The surface this binder covers is a mostly helical stretch of YfcL, a protein from Paraglaciecola. It mixes hydrophobic and aromatic side chains with acidic residues and with glycines, which leave the helix backbone exposed. The binder, an 82-residue miniprotein, meets it mainly with its first two helices.

Target sequence: MTITTIVEHAETYFSDVVDKGSDQQLFIAGYLHGHFSLVLATVAQQNMQSVEQFKAVLLASLENAFAKQELELQDQIETKTLVDQLFSLESVLA

Starting binder: MRKSLGVLIAYRGSRAGIYATLSLFELEVVKRLGEEEPLAQRVLETLDSLAEEAFKVPDEKLEEFYNEVKSILEEIIEEVEN

The predicted pose of the binder on its target:
Amino acid sequence: MTITTIVEHAETYFSDVVDKGSDQQLFIAGYLHGHFSLVLATVAQQNMQSVEQFKAVLLASLENAFAKQELELQDQIETKTLVDQLFSLESVLA
Amino acid sequence: MRKSLGVLIAYRGSRAGIYATLSLFELEVVKRLGEEEPLAQRVLETLDSLAEEAFKVPDEKLEEFYNEVKSILEEIIEEVEN
Repeated sequence: MTITTIVEHAETYFSDVVDKGSDQQLFIAGYLHGHFSLVLATVAQQNMQSVEQFKAVLLASLENAFAKQELELQDQIETKTLVDQLFSLESVLA
Repeated sequence: MRKSLGVLIAYRGSRAGIYATLSLFELEVVKRLGEEEPLAQRVLETLDSLAEEAFKVPDEKLEEFYNEVKSILEEIIEEVEN
């Protein structure tokens, strides 16, 4: 499992949600996509190869934003659930 | 794109809503035009700038920023879809 594979699966999900998502799904996906894109710039800058490190940096970016209380708690939970879903082996292998 | 603009309106008064909407527009621009098109690059630069500004805008100016973002996104829809 590689960072490229995770990115491809995430991009497919994001593309689907902009076509089919409810308002709440669009909100969560858009919020995560923004952080995802920022972290990918860091991945490229540092030539990062570890999926575990990539996920850790993404989660750290989100937790920093959550500490500023930008999202309601339920939205924070939904965002982290989506991260776990995008990084799951079943999602990646599909 | 107008579906994604609906997020901005539905989550009015929310910094996170503004940020998420800008990010959704980036997805849509790349999907519709491809990231290598000159129009796409110009629009993406604008969206990135607004997204960065969203983290800096003080709470008391957030309504003014929301209106600015909404206007800019409506212009982007006109440019990309027409």

Nothing here is measured in a lab: every structure and every effect on binding is computed. Each step makes one or two substitutions in the incumbent, the best design so far, and is compared with it.

## Step 1: A20V

Q: With A20V, is the binder predicted to hold the target more firmly?

A: No, far less firmly. A20, on the binder's second helix, nestles against the target's F27, G30 and Y31. With valine the binder adopts a different pose, and the residue meets Y31, G34 and H35 instead. The original site probably has little room for a branched side chain.

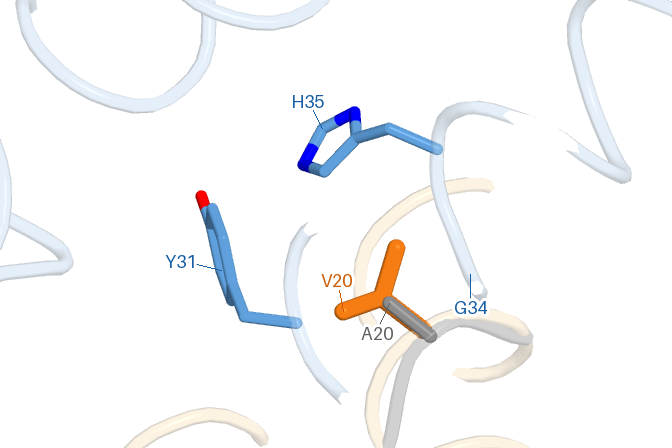
A20V near target Y31, G34 and H35, with the old binder laid onto the new pose (old side chain gray, new orange, target residues blue). Each close-up shows one of several predicted models, with close polar atoms joined by dashes; the description keeps to bonds found in a majority of the models.

## Step 2: V7F and F55W

Q: True or false: the V7F/F55W variant is predicted to bind less tightly than the incumbent.

A: True. V7, on the first helix, lies against target L26 and F27, whereas phenylalanine trades L26 for D23. On the third helix, F55 only grazes target E70, while tryptophan reaches Y31. Binder K31 also loses its hydrogen bond to the target's S15 backbone. Either enlargement could be responsible.

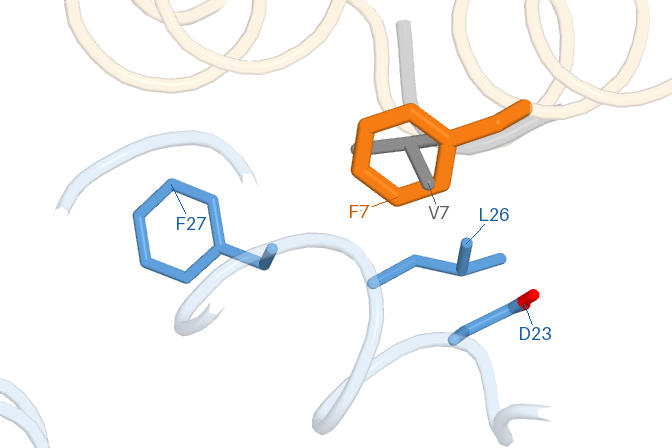
V7F with target D23, L26 and F27.

## Step 3: Y11K and L27I

Q: Is the Y11K/L27I variant worse at binding in the model?

A: No, it's better, and both substitutions carry forward. On the first helix, lysine gives up the tyrosine's hydrogen bond to target Q24 but stays against F27. On the second, isoleucine keeps the leucine's partners, target F14, V18 and H33. Lysine may suit this acidic target, or isoleucine may fit more snugly; the step cannot separate them.

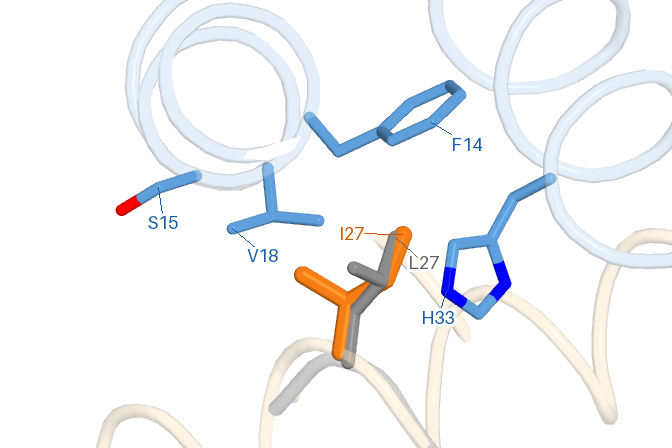
L27I with target F14, S15, V18 and H33.

## Step 4: L24A

Q: Would L24A give a firmer predicted hold?

A: No, a weaker one. The binder's second-helix L24 rests on target L26 and G30, and alanine only brushes those residues and V18. Binder A16 gains contact with target L71, but that apparently cannot replace the lost hydrophobic packing.

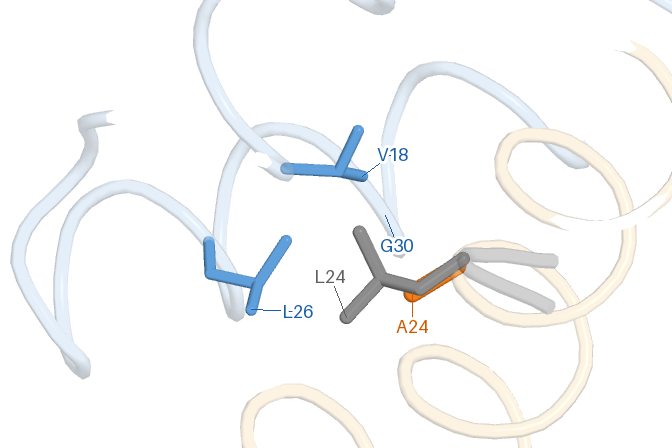
L24A with target V18, L26 and G30.

## Step 5: L24F

Q: True or false: L24F lowers predicted affinity.

A: True, by a wide margin. Phenylalanine keeps target L26 and G30 and adds V18 and A29. Binder A16 again reaches L71, while K31 loses its hydrogen bond to the S15 backbone. Touching more residues need not mean fitting better, and the ring may be too bulky here.

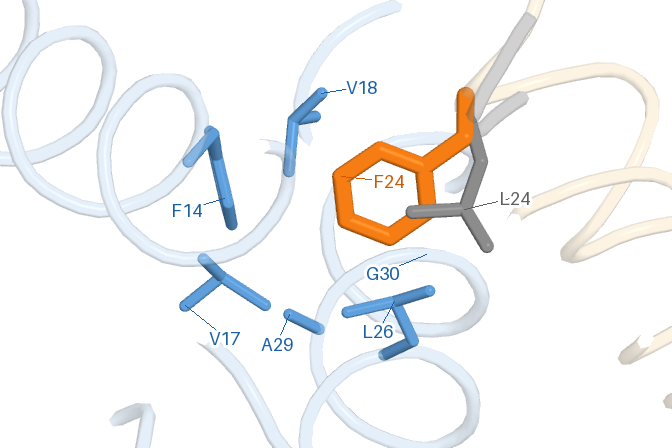
L24F with target F14, V17, V18, L26, A29 and G30.

## Step 6: A20W

Q: Is A20W expected to bind worse than the incumbent?

A: Yes, far worse. Alanine sits closely against target F27, G30 and Y31, but with tryptophan the binder cannot be placed reliably at all. That fits a space too shallow for a large ring.

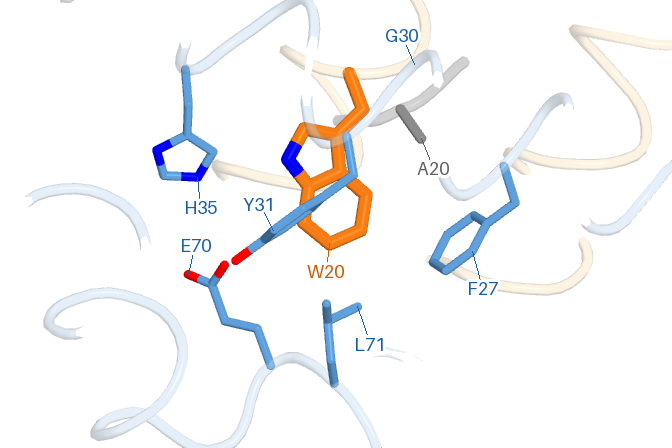
A20W with target F27, G30, Y31, H35, E70 and L71.

## Step 7: K3H and L24T

Q: Do K3H and L24T strengthen the modelled grip?

A: No, they weaken it. K3, early in the binder's first helix, hydrogen-bonds to the backbone of target G21 in a loop. Histidine bonds to D23 instead, and both touch L26. Threonine at 24 keeps target L26 but loses G30. A smaller, more polar residue there is a plausible cost, though the histidine may share the blame.

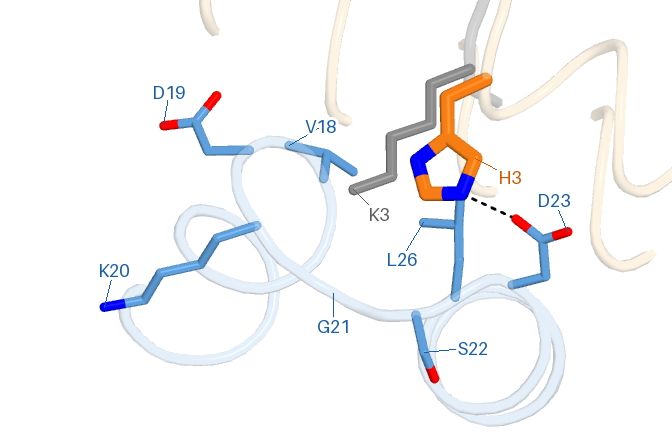
K3H with target V18, D19, G21, D23 and L26.

## Step 8: A10K

Q: True or false: A10K is computed to bind less tightly than the incumbent.

A: False; it binds more tightly and becomes the incumbent. A10, on the first helix, has no consistent contact with the target. Lysine is long enough to lie against target D23 and form a salt bridge with it. The gain could come from reach, charge or both.

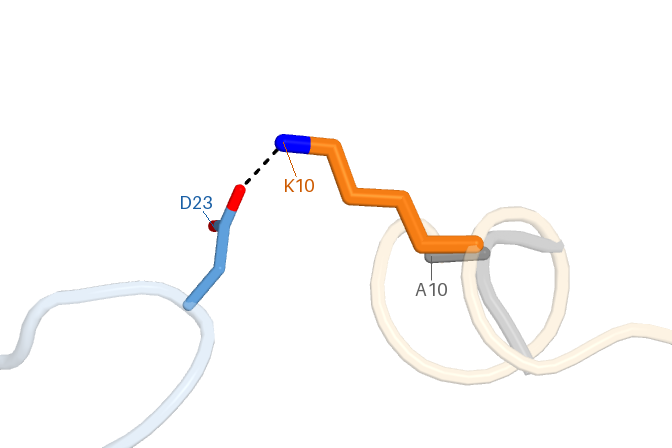
A10K with target D23.

## Step 9: A20V and E28D

Q: Is the A20V/E28D variant a worse binder in the prediction?

A: Yes, worse. Valine this time keeps target F27, G30 and Y31, and the shorter aspartate, also on the second helix, still touches V18. Binder K3 gains contact with target D19 and G21, but V7 leaves F27, A16 leaves Y31, and Y19 loses its hydrogen bond to the G34 backbone. Valine may be wedging the helices apart, although E28D's share is unknown.

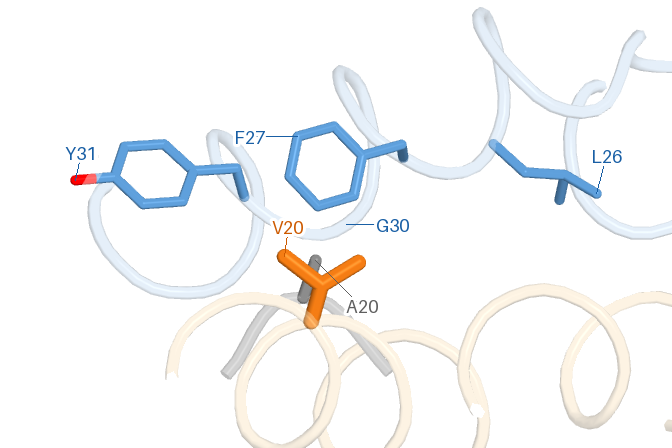
A20V with target L26, F27, G30 and Y31.

## Step 10: A20V and D59Y

Q: With A20V and D59Y, would the predicted hold be firmer?

A: No, much weaker. Position 59, on the binder's fourth helix, makes no lasting target contact as either residue. Valine keeps the alanine's partners, yet binder V7 again loses target F27 and A16 loses Y31. The repeated pattern points toward crowding at 20, without clearing D59Y.

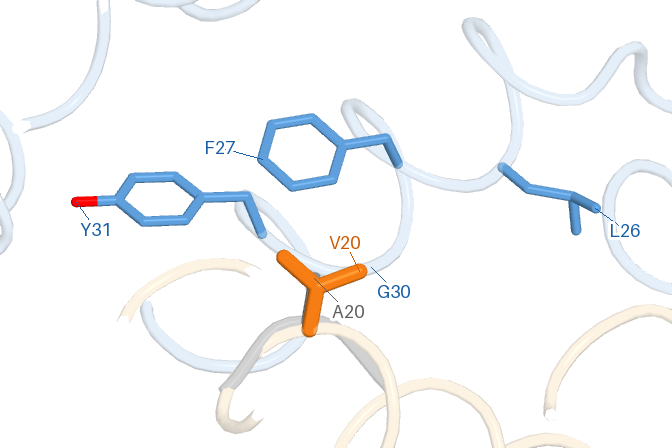
A20V beside target L26, F27, G30 and Y31.

## Step 11: V7Y

Q: True or false: the model has V7Y binding less tightly.

A: True, far less tightly. Like phenylalanine earlier, tyrosine touches target D23 and F27 and abandons L26. Its neighbours on the first helix suffer too: K10 no longer rests against D23, nor K11 against F27. The ring seems to displace them where compact valine leaves room.

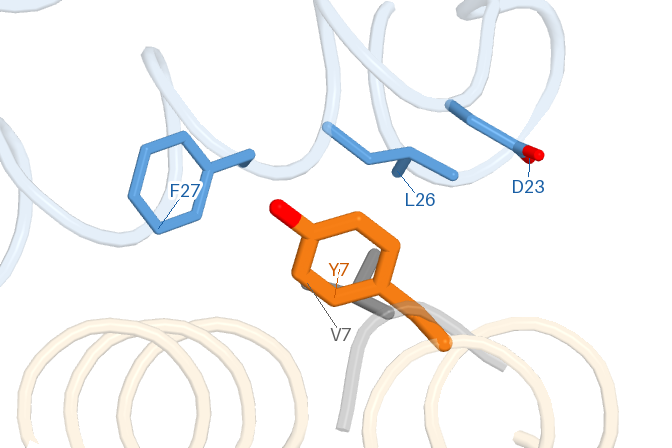
V7Y with target D23, L26 and F27.

## Step 12: V7F and K31L

Q: Is predicted binding worse with V7F and K31L?

A: Yes, much worse. Phenylalanine keeps target F27 but loses L26. Binder K31, on the second helix, hydrogen-bonds to the side chain and backbone of target S15 and forms a salt bridge with D19. Leucine can do neither and merely leans on S15. Both losses plausibly matter, in unknown proportion.

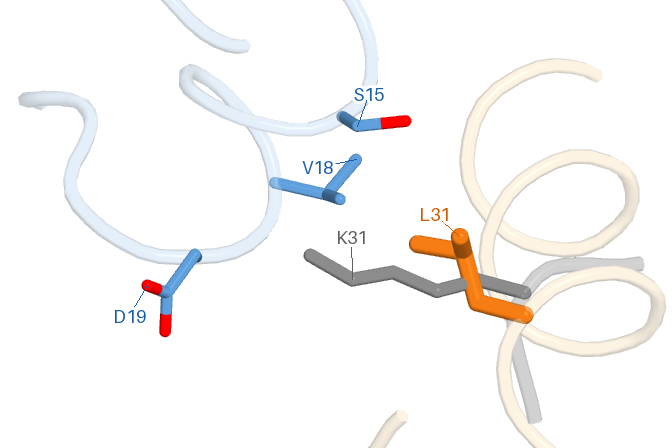
K31L with target S15, V18 and D19.

## Step 13: L24F

Q: Now that the incumbent carries K10, does L24F firm up the computed hold?

A: No, it again weakens it greatly. The ring spreads beyond leucine's partners, target L26 and G30, to V17, V18 and A29. No contact is lost elsewhere this time, so the contacts alone don't explain the drop. A poor match of shape remains the likely reason.

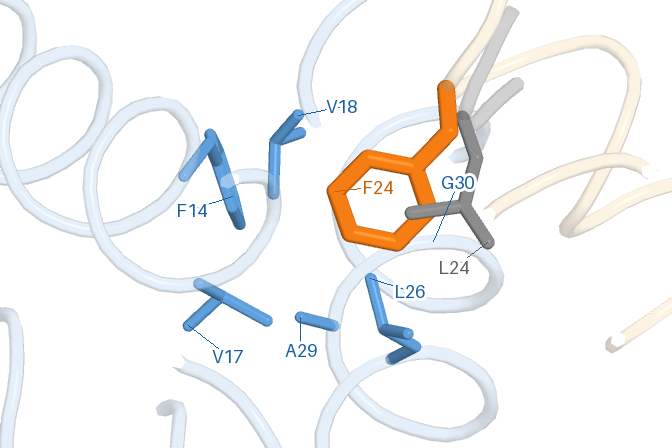
L24F among target F14, V17, V18, L26, A29 and G30.

## Step 14: A16G and L24I

Q: True or false: the A16G/L24I variant is expected to bind less tightly.

A: True, and the loss is large. Binder A16, on the second helix, touches target F27 and Y31; glycine loses both and makes a backbone hydrogen bond to Q69. Isoleucine keeps the leucine's partners. Binder K11 gains a salt bridge with target D75, while K10 stops resting against D23. Glycine removes a methyl group and tends to loosen helices, but isoleucine's different branching could also hurt.

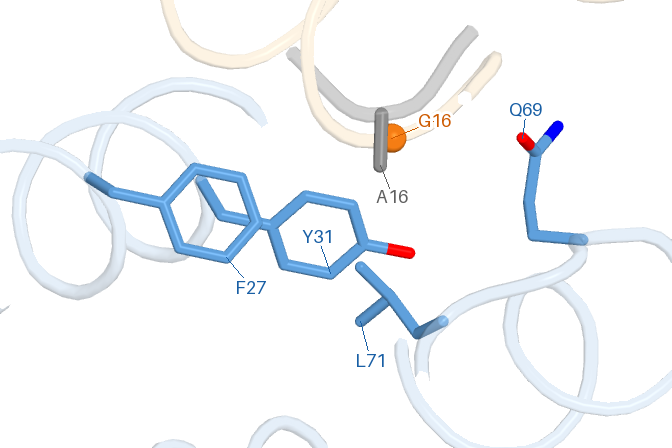
A16G with target F27, Y31, Q69 and L71.

## Step 15: R15H

Q: Is R15H a worse binder than the incumbent in the model?

A: No, it's better, and it carries forward. Neither residue at this second-helix position contacts the target consistently. Binder F55 settles against target E70, while A16 loses Y31 and Y19 loses its hydrogen bonds to the backbone of target G34 and H35. These shifts don't explain the gain, which may be indirect.

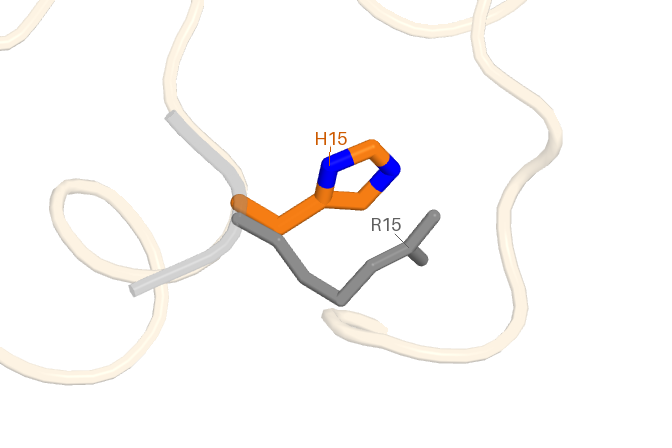
R15H, with no target residue close enough to be drawn.

## Step 16: K10M

Q: Would K10M make the predicted hold any firmer?

A: No, it stays about the same, and lysine is kept. Methionine still lies against target D23 but cannot form the salt bridge, and binder A16 regains Y31. This suggests that a long side chain reaching D23 matters more than its charge.

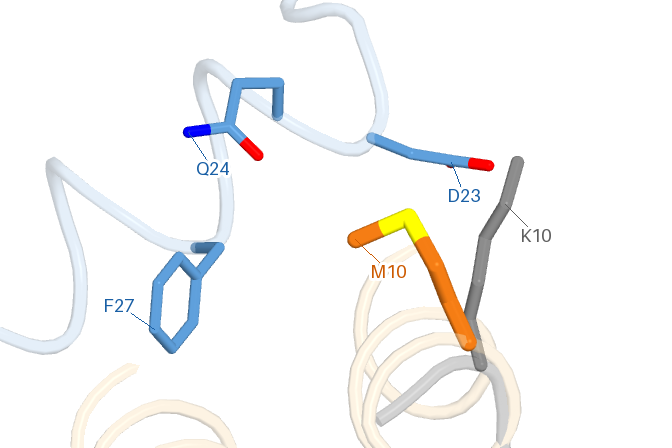
K10M with target D23, Q24 and F27.

## Step 17: I27V

Q: True or false: I27V reduces predicted binding.

A: False; it is roughly equal, and isoleucine stays. Valine is a carbon shorter yet still meets target F14, V18 and H33. This largely hydrophobic patch seems to accept either branched side chain.

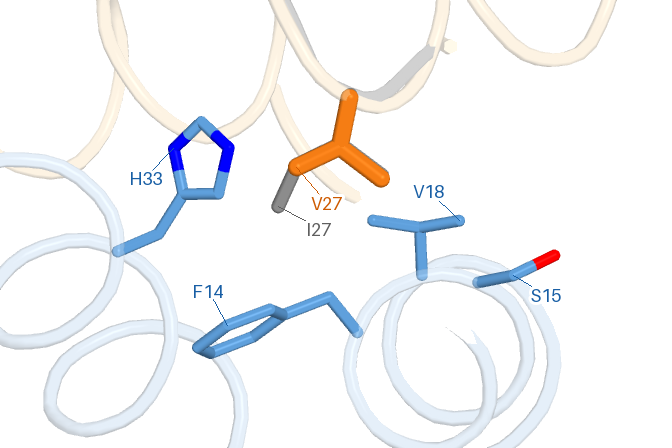
I27V with target F14, S15, V18 and H33.

## Step 18: L24P

Q: Is L24P computed to bind worse?

A: Yes, far worse. Leucine's seat on target L26 and G30 gives way to a complex with no dependable arrangement. Proline cannot donate a backbone hydrogen bond and probably distorts the binder's second helix in the middle of the interface.

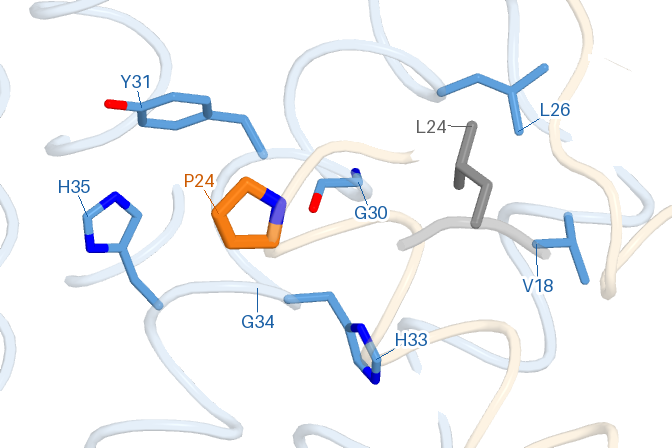
L24P, with the variant laid onto the earlier design's pose, near target V18, L26, G30, Y31, H33, G34 and H35.

## What this target wants

The best design comes from step 15 and carries A10K, Y11K, R15H and L27I. It is predicted to bind far better than the start, with a confidently modelled interface.

Final binder: MRKSLGVLIKKRGSHAGIYATLSLFEIEVVKRLGEEEPLAQRVLETLDSLAEEAFKVPDEKLEEFYNEVKSILEEIIEEVEN

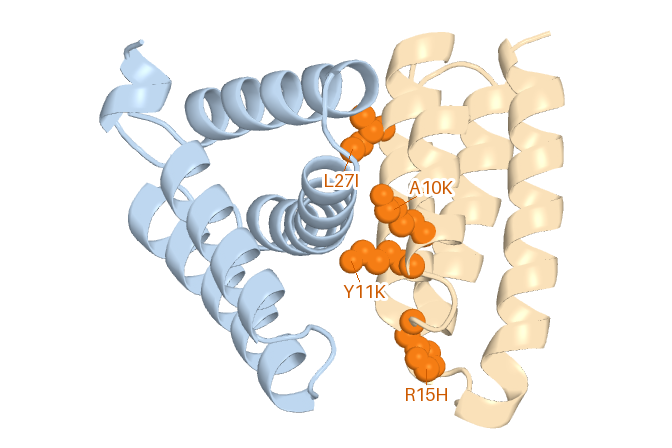
The whole final complex, target pale blue and binder pale orange, with side chains that differ from the start as orange spheres.

The predictions favor a close-fitting hydrophobic core: alanine at binder position 20 against target F27, G30 and Y31, leucine at 24 against L26 and G30, and compact valine at 7 against L26 and F27. Isoleucine or valine serves at 27. Position 10 benefits from a long side chain reaching target D23, whether lysine or methionine.

Around that core, the best model keeps binder K3 bonded to target G21, K31 bonded to S15 and D19, and A16 and K11 against F27, though none of these is tested alone. Binder Y19 and S23, never varied, engage the target around G30 to G34. Histidine at 15 is favored for reasons the contacts leave open.

The things to avoid are larger residues at 20, aromatic rings at 7 or 24, and shrinking L24 or replacing it with proline. On this surface, the predictions favor a matching shape over extra bulk.